Client: The target is an RNA polymerase sigma factor from Bacillaceae, a protein that guides the polymerase to promoters; this sequence may be one domain of it. The binder is an 85-residue minibinder.
Target sequence: MDNQSLDTIYRSYMIDIYRYLLSLCGDSYLAEDIVQETFLRAFLYIEDINNINNIKPWLFSVAYHTFVDVKRKAKFNVIKEDYFFGNIMQMDSPEKKVILKKQVQEIRQIINKMKEKQKHAILLVDFHQLSYQEAATVMSVNVPHLKVLLFRARKAVVKRQYERSKFDE
Starting binder sequence: MRFSDDDDGESFFDLNPDLVEDVLKLIEEKAKDFTFDDILEYLEENEDELPEDAKKRYRAAKDSGGDEEDLLEVLLELDDDDDDD

Predicted structure:
């Protein structure tokens, strides 16, 4: 088992995986737990990782399936879905909190109101820079379907930004 | 393991306003990347699952050499969820 190889992968992708999971679940403790489990699963498959040409989409797929597993278990034990997904933005810097609050809250509200597949597609492609094929693989959809999800997600962002600027209170 | 204690374990939405604005502008630009071929590929791969009315409109547009707006309208009606505002 190659600790140098795993350490390099962890250092290269941990922040991106955490940000992705936090955007999906809105709970920093849950996101941290899923990140930890994601890299434990990557550790289990270290020989396969060395043969993987592009590890980023593979790690995002492991992260997503781990998230789905955890979400399914939480749903079985306790119904907390609204609480978990509604609590995305916890700021620990007062000055950052003031400057970013309006734009960040607007984007969060737009994305949180999307259907789950649309939200997932736009996060993978536009926020996390996966290719269409890579994102389609993570989501287990074909590329034409992914493009439709992206089209609708992007249109919803554009539509809500326009409507908000007209009726901003 | 505590990512928020180490550095700025910020979510994507905690980035500075310039980065958020840049992503939004990129989304607006990429919203125009959807093409006629993309519409056709989706409709062809999902034809058997289309509602009968949409299937007829798709076939009619395809047979008459229908333009992109006709096929886009078929697509939008399949995935239009604005009734849940």
């Amino acid at each position: 088992m190659d600790n140098q190889s795993l350490d390099t992968i962890y250092r290269s992708y941990m922040i991106d995986i955490y940000r992705y999971l936090l955007s999906l679940c809105g709970d920093s403790y849950l996101a941290e737990d899923i990140v930890q489990e994601t890299f434990l699963r990557a550790f289990l498959y270290i020989e396969d990782i060395n043969n993987i040409n592009n590890i980023k989409p593979w790690l995002f797929s492991v992260a997503y399936h781990t998230f789905v597993d955890v979400k399914r278990k939480a749903k079985f034990n306790v119904i907390k879905e609204d609480y978990f997904f509604g609590n995305i933005m916890q700021m620990d810097s007062p000055e950052k909190k003031v400057i970013l609050k309006k734009q960040v809250q607007e984007i969060r509200q737009i994305i949180n109101k999307m259907k789950e597949k649309q939200k997932h597609a736009i996060l993978l492609v536009d926020f996390h820079q996966l290719s269409y094929q890579e994102a389609a693989t993570v989501m287990s959809v074909n590329v034409p379907h992914l493009k439709v999800l992206l089209f609708r997600a992007r249109k919803a962002v554009v539509k809500r930004q326009y409507e908000r600027s007209k009726f901003d209170e | 393991m505590r990512f928020s204690d180490d550095d700025d374990g910020e979510s994507f939405f905690d980035l500075n306003p310039d980065l958020v604005e840049d992503v939004l502008k990129l989304i607006e630009e990429k919203a125009k990347d959807f093409t006629f071929d993309d519409i056709l590929e989706y409709l062809e791969e999902n034809e058997d699952e289309l509602p009968e009315d949409a299937k007829k409109r798709y076939r009619a547009a395809k047979d008459s050499g229908g333009d992109e707006e006709d096929l886009l309208e078929v697509l939008l009606e399949l995935d239009d969820d604005d009734d849940d505002d």
Where does the binder sit, and how far can the results be trusted?

Consultant: It sits on a mostly helical surface. Target Ile107, Ile122, Phe127, Val148 and Val157 offer oily contacts, while Arg108, Lys147, Arg152 and Arg154 supply positive charge and Asp126 negative charge. Both the structures and the binding changes discussed here are a model's predictions; nothing was observed in an experiment.

Client: Take Phe13Thr/Glu28Ile. In the binder's first loop, Phe13 packs on target Ser23, Ile107, Ile111 and Phe127; in helix 1, Glu28 packs on Val158. What happens?

Consultant: Predicted affinity is lower, so the starting design remains the current lead. The model no longer places the binder reliably, leaving no new contacts to read. Thr13 is smaller and more polar than Phe, which probably suits an oily patch poorly, but the two replacements aren't separated.

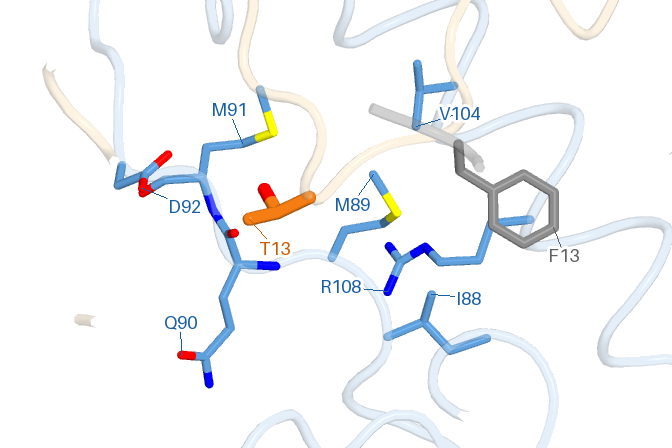
Phe13Thr laid onto the starting design's pose, with the old side chain gray, the new one orange and target residues, including Val104 and Arg108, blue. Each close-up shows one of several predicted models, with close polar atoms joined by dashes; the text goes by what most predictions agree on, which may be fewer bonds.

Client: Now Phe12Trp/Leu26Arg. Phe12, in the same loop, packs on target Phe127, and Leu26 in helix 1 has no steady contact.

Consultant: This variant is predicted to be beneficial, and both replacements carry forward into the current lead. Trp12 reaches target Arg19, Phe127 and His128. Arg26's side chain hydrogen-bonds to the backbone of Asp126 and packs on Gln129. Lys30 loses its salt bridge with Asp126, yet the larger aromatic and the new polar contact may together outweigh that.

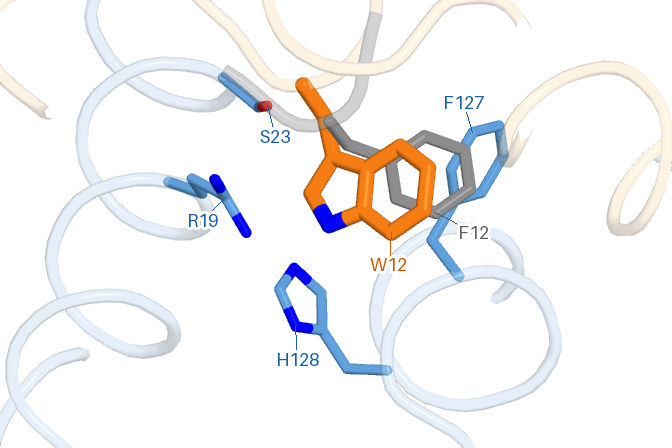
Phe12Trp beside target Arg19, Ser23, Phe127 and His128.

Client: Consider Ser11Thr/Leu78Phe. Ser11 packs on target Leu22, and the backbone of Leu78, in the C-terminal loop, hydrogen-bonds to Arg152.

Consultant: The model expects essentially no change, and the current lead stays. Thr11 keeps Leu22, a modest swap between two small hydroxyl residues. Phe78 loses its steady contact, and binder Asp80 loses a salt bridge with Arg152, while Asp79 gains packing on Lys115. The contacts don't say why those losses cost nothing.

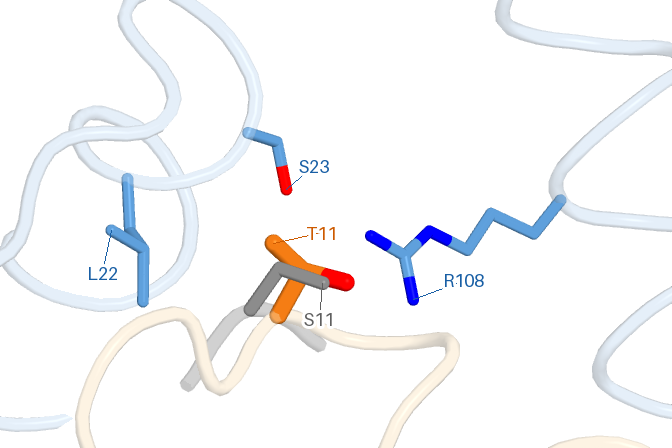
Ser11Thr beside target Leu22, Ser23 and Arg108.

Client: How about Phe13Leu/Lys30Gly/Ala31Val? Phe13 now packs on target Arg108, Ile111 and Phe127. In helix 1, Lys30 packs on Arg154 despite the like charge, and Ala31 just grazes Arg154 and Val158.

Consultant: Predicted affinity is higher, and all three replacements join the current lead. Leu13 packs on target Ile107 and Phe127, Val31 packs on Arg154, and Gly30 has only slight contact there. Removing one positive charge beside another may contribute, though the variant can't credit any single replacement.

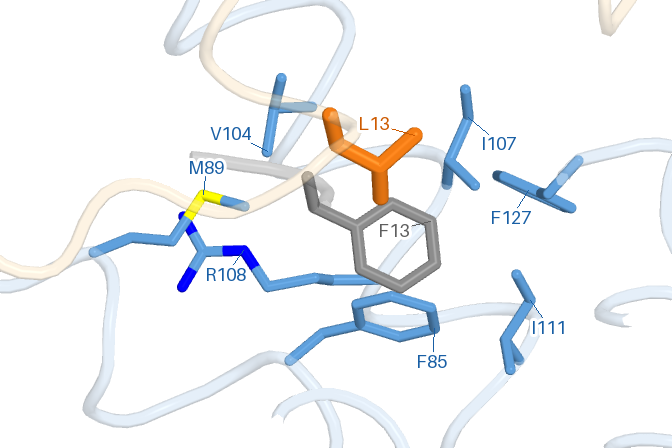
Phe13Leu among target residues including Ile107, Arg108, Ile111 and Phe127.

Client: Glu10Arg/Arg26Glu/Phe34Tyr changes two charges. Glu10 forms a salt bridge with target Lys96, Arg26 holds the Asp126 backbone and Gln129, and Phe34, in the loop after helix 1, packs on Lys147, Val148 and Phe151.

Consultant: The combination is expected to hurt, so it is set aside. Arg10 only brushes Leu22, Glu26 only brushes Asp126 and Gln129, and Tyr34 keeps Phe151 alone. A likely factor is charge: Arg10 replaces the acid that paired with Lys96, and Glu26 sits near an acidic residue. Their separate effects remain unknown.

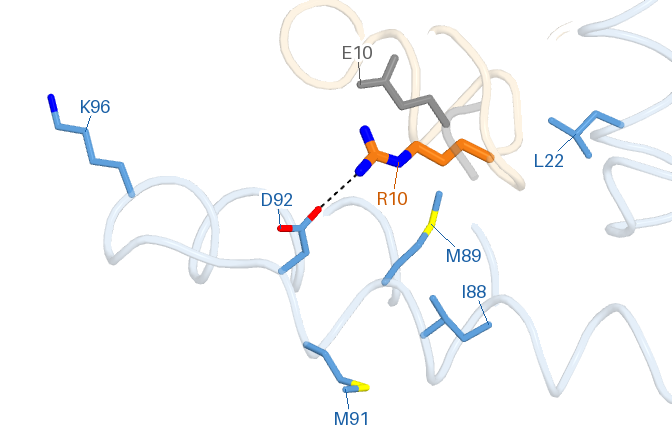
Glu10Arg near target residues including Leu22, Asp92 and Lys96.

Client: Next is Val20Thr/Tyr42Phe. Val20 in helix 1 packs on target Gln103; Tyr42 in helix 2 packs on Pro144, His145 and Val148.

Consultant: It is predicted to be neutral, and the current lead is unchanged. Thr20 makes only slight contact with Val104 and Ile107. Phe42 keeps all three of Tyr42's partners, which suggests that the aromatic ring matters more than the hydroxyl.

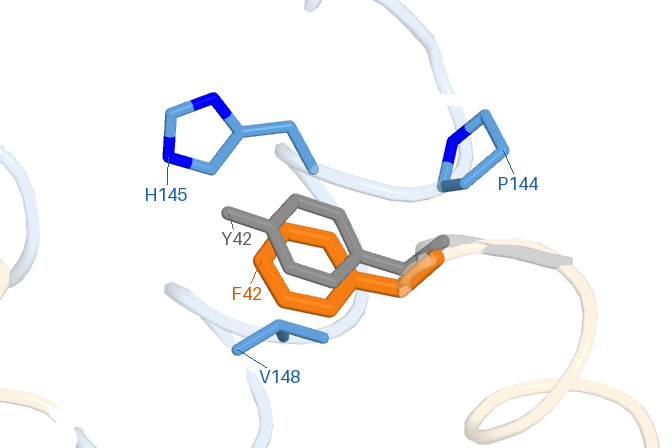
Tyr42Phe against target Pro144, His145 and Val148.

Client: And Asp8Asn/Tyr42His/Leu78Phe? Asp8 has no steady contact, Tyr42 packs as before, and Leu78's backbone bonds to target Arg152.

Consultant: A predicted loss, so the current lead holds. His42 retains His145 and Val148 but not Pro144; Glu45 also leaves Pro144, and Phe78 loses the Arg152 bond. New hydrogen bonds from Gly30's backbone to Arg154 and from Asp33 to Tyr132 don't compensate. Phe78 was neutral in its earlier pairing, so the smaller, more polar His42 is a reasonable suspect, not a proven cause.

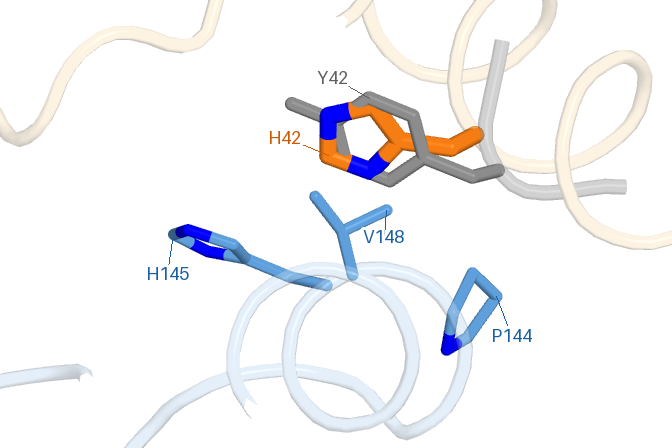
Tyr42His against target Pro144, His145 and Val148.

Client: In Arg2Thr/Gly30Leu/Asp38Ser, Arg2 has no steady contact, Gly30 barely meets target Arg154, and Asp38 in helix 2 forms a salt bridge with Lys147.

Consultant: This one is predicted to be strongly damaging, and none of it is kept. The model loses a dependable placement for the binder, so the new side chains can't be assigned contacts. Ser38 lacks the charge needed to pair with Lys147, and Leu30 adds bulk where Gly had none; either could contribute.

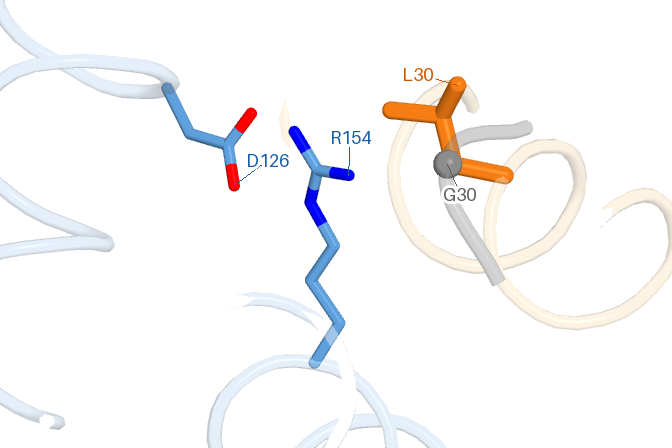
Gly30Leu near target Asp126 and Arg154.

Client: Try the C-terminal tail: Leu78Val/Asp82Arg/Asp84Asn. Leu78's backbone bonds to target Arg152; the two acids touch nothing steadily.

Consultant: Predicted binding barely moves, and the current lead stays. Arg82 hydrogen-bonds to and packs on His145, and Asn84 grazes Lys115 and Glu116, but Val78 loses the Arg152 bond. Those gains and losses may offset each other.

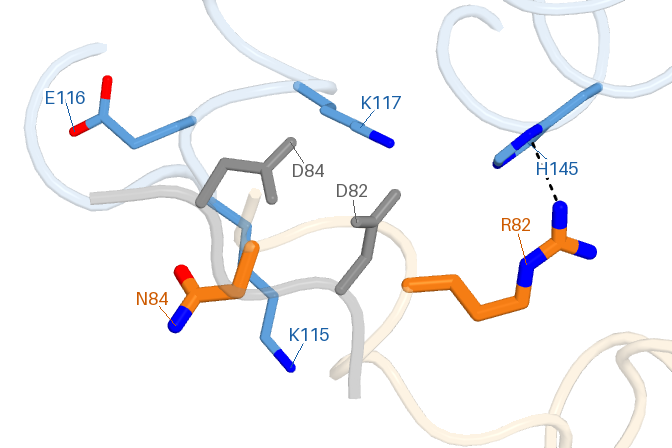
Asp82Arg and Asp84Asn near target Lys115, Glu116, Lys117 and His145.

Client: Leu13Ala/Arg26Ala/Glu45Asp trims three side chains. Leu13 packs on target Ile107 and Phe127, Arg26 holds the Asp126 backbone and Gln129, and Glu45 in helix 2 packs on Pro144.

Consultant: The prediction is deleterious, and the longer side chains remain in the current lead. Ala13 just brushes Arg108, Ala26 touches nothing steadily, and Asp45 has only light contact with Asn142 and Pro144. Trp12 and Leu15 also lose Arg19. Shorter side chains probably leave less contact, but the three effects are not isolated.

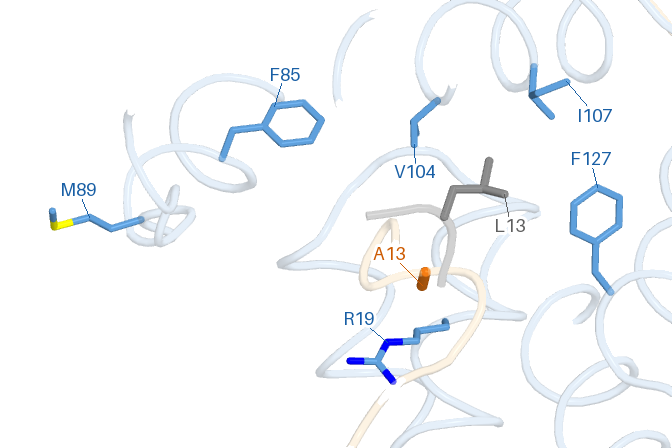
Leu13Ala among target residues including Arg19, Ile107 and Phe127.

Client: What about Asp14Glu/Val23Ala/Glu45Leu? Asp14 in the first loop barely contacts target Leu100 and Val104, Val23 in helix 1 packs on Phe127, and Glu45 packs on Pro144.

Consultant: The set is predicted to be tolerated without benefit, so the current lead stays as it is. Glu14 gains a salt bridge with Arg108, while Ala23 and Leu45 keep their partners. The contacts don't explain why the added salt bridge brings no gain.

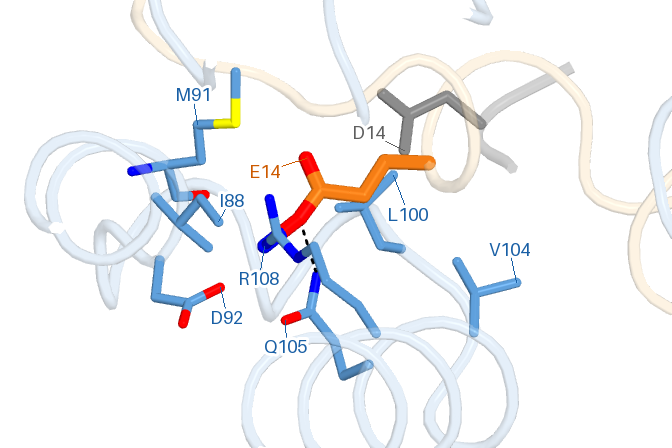
Asp14Glu near target residues including Leu100, Val104 and Arg108.

Client: Ser4Thr/Ile27Glu/Leu78Gln touches helix 1 again. Ser4 has no steady contact, Ile27 packs on target Ile122, Asp126, Arg154 and Val157, and Leu78's backbone bonds to Arg152.

Consultant: Predicted affinity is far lower, and the current lead keeps Ile27. The binder has no reliable modelled placement, so no new contacts can be named. Putting a charged Glu where Ile met oily residues and Asp126 is the likeliest problem, although the other two replacements came with it.

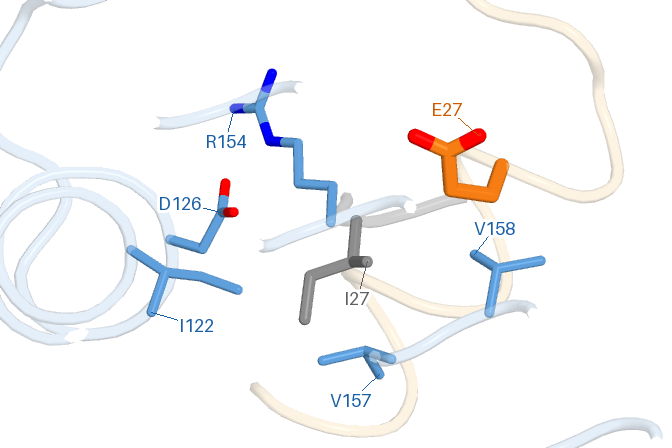
Ile27Glu laid onto the earlier design's pose, near target Ile122, Asp126, Arg154, Val157 and Val158.

Client: With Phe3His/Val31Arg, Phe3 near the N-terminus packs on target Met14 and Glu32, and Val31 packs on Arg154.

Consultant: The model calls it even, so neither replacement is adopted. His3 loses steady contact, while Arg31 packs on both Arg154 and Val158. Asp33 also gains contact with Tyr132, including a hydrogen bond. These gains may balance the loss at position 3; the like charge at 31 is evidently not prohibitive in the model.

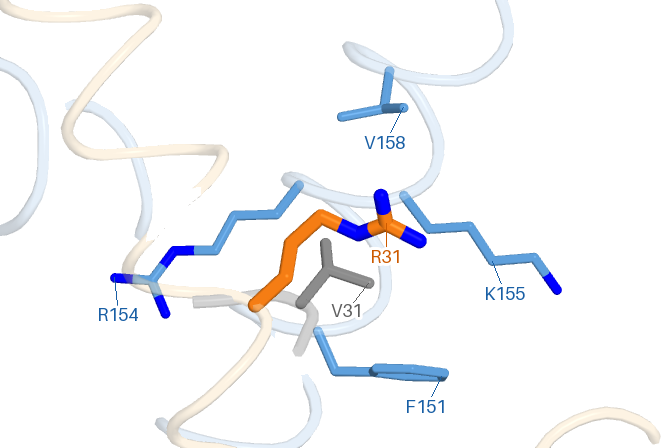
Val31Arg near target Phe151, Arg154, Lys155 and Val158.

Client: Does Arg2Thr/Leu13Ile matter? Arg2 is free of steady contact, and Leu13 packs on target Ile107 and Phe127.

Consultant: It is predicted to be neutral, leaving the current lead in place. Thr2 still contacts nothing steadily. Ile13 packs on Arg108 and Phe127, consistent with an oily side chain of similar size being an adequate substitute.

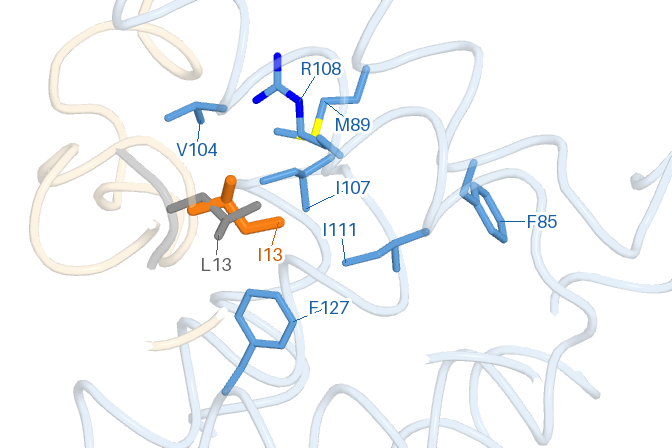
Leu13Ile among target residues including Ile107, Arg108, Ile111 and Phe127.

Client: Asp14Glu returns in Asp14Glu/Arg26Lys/Asp79Glu. Asp14 barely contacts target Leu100 and Val104, Arg26 holds the Asp126 backbone and Gln129, and Asp79 in the C-terminal loop forms a salt bridge with Arg152.

Consultant: No meaningful change is predicted, and the current lead is retained. Glu14 packs on Leu100 and pairs with Arg108. Lys26 loses steady contact, and Glu79 only grazes Arg152. The new salt bridge may offset those losses.

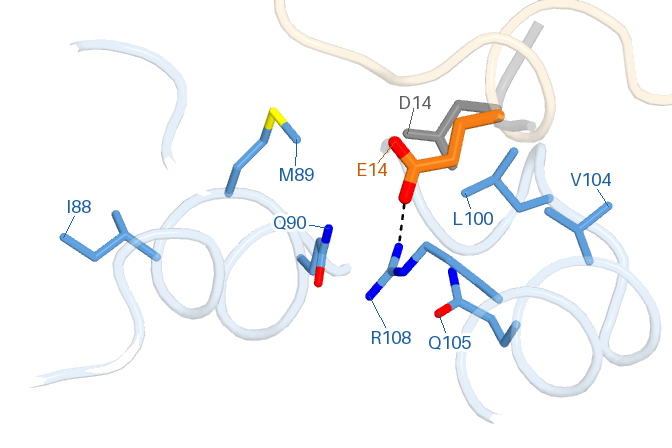
Asp14Glu near target residues including Leu100, Val104 and Arg108.

Client: And Asp7Glu/Leu72Ile? Asp7 has no steady contact; Leu72 in helix 4 packs on target Phe151.

Consultant: Predicted affinity is about level, so the current lead doesn't change. Glu7 remains uninvolved, and Ile72 loses Phe151. Leu13 also loses Phe127, and Leu15 loses Arg19. The contacts offer no clear reason why this is tolerated.

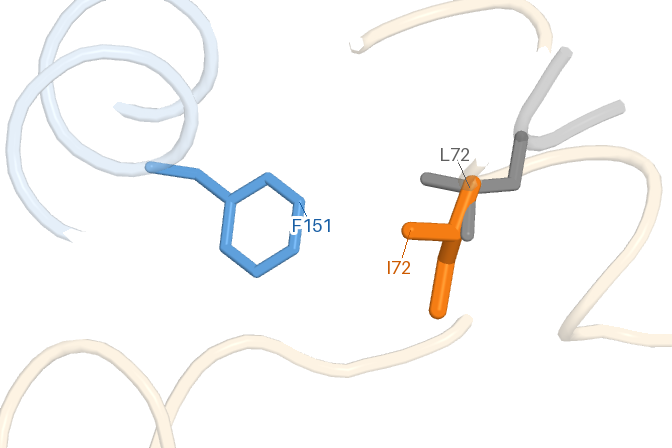
Leu72Ile beside target Phe151.

Client: Consider Phe34Ile/Asp38Glu/Asp79Glu. Phe34 packs on target Lys147, Val148 and Phe151, Asp38 pairs with Lys147, and Asp79 pairs with Arg152.

Consultant: The combination is predicted to be advantageous, and all three replacements enter the current lead. Ile34 keeps Lys147 and Val148. Glu38 preserves the Lys147 salt bridge and also packs on Pro144, perhaps helped by its longer side chain. Glu79 only grazes Arg152. Gly30's backbone now bonds to Arg154 and Asp33 to Tyr132, although Tyr42 and Glu45 lose Pro144. Credit can't be divided among the three.

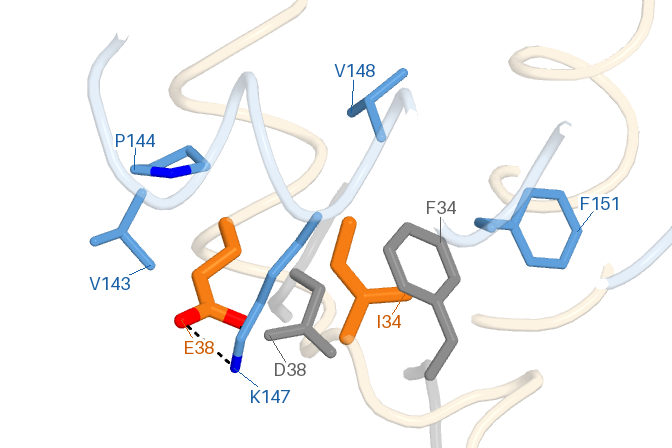
Phe34Ile and Asp38Glu near target Val143, Pro144, Lys147, Val148 and Phe151.

Client: Which design is best overall?

Consultant: This last lead, predicted to bind far better than the start. It carries Phe12Trp, Phe13Leu, Leu26Arg, Lys30Gly, Ala31Val, Phe34Ile, Asp38Glu and Asp79Glu.
Final binder sequence: MRFSDDDDGESWLDLNPDLVEDVLKRIEEGVKDITFDEILEYLEENEDELPEDAKKRYRAAKDSGGDEEDLLEVLLELEDDDDDD

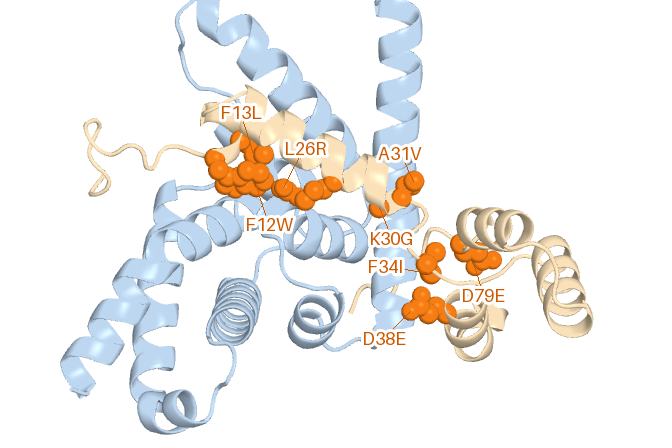
The whole final complex, with the target pale blue, the binder pale orange and side chains that differ from the start shown as orange spheres.

Client: What does this target want from a binder?

Consultant: The predictions favor an oily core with selected charges around it. At 12, a large aromatic suits target Arg19 and Phe127. At 13, Leu works and Ile is tolerated, while Thr and Ala appear only in losing combinations. Ile27 should stay oily: the variant with Glu there fares far worse. Val23 and Leu24 add contacts with Phe127 and Ile107, and helix 4 brings Leu72, Leu75 and Leu76 to Phe151, though Ile72 is tolerated.

For charge, keep an acid at 38 to meet Lys147; Ser appears there only in a badly losing set. Arg26 can hold the Asp126 backbone, and Lys is tolerated, but Glu and Ala occur in losing sets. Position 30 favors small Gly over Leu, with the same caution about combined changes. Position 31 accepts Val or Arg, and 34 can use Ile.

At 42, keep an aromatic such as Tyr or Phe; His is doubtful. Position 78 is more forgiving, since its backbone bond to Arg152 can disappear without a predicted penalty. Above all, avoid burying charge at 27, shrinking 13, or assuming that every added salt bridge improves predicted binding: Glu14 gains one with Arg108 twice, with no overall benefit either time.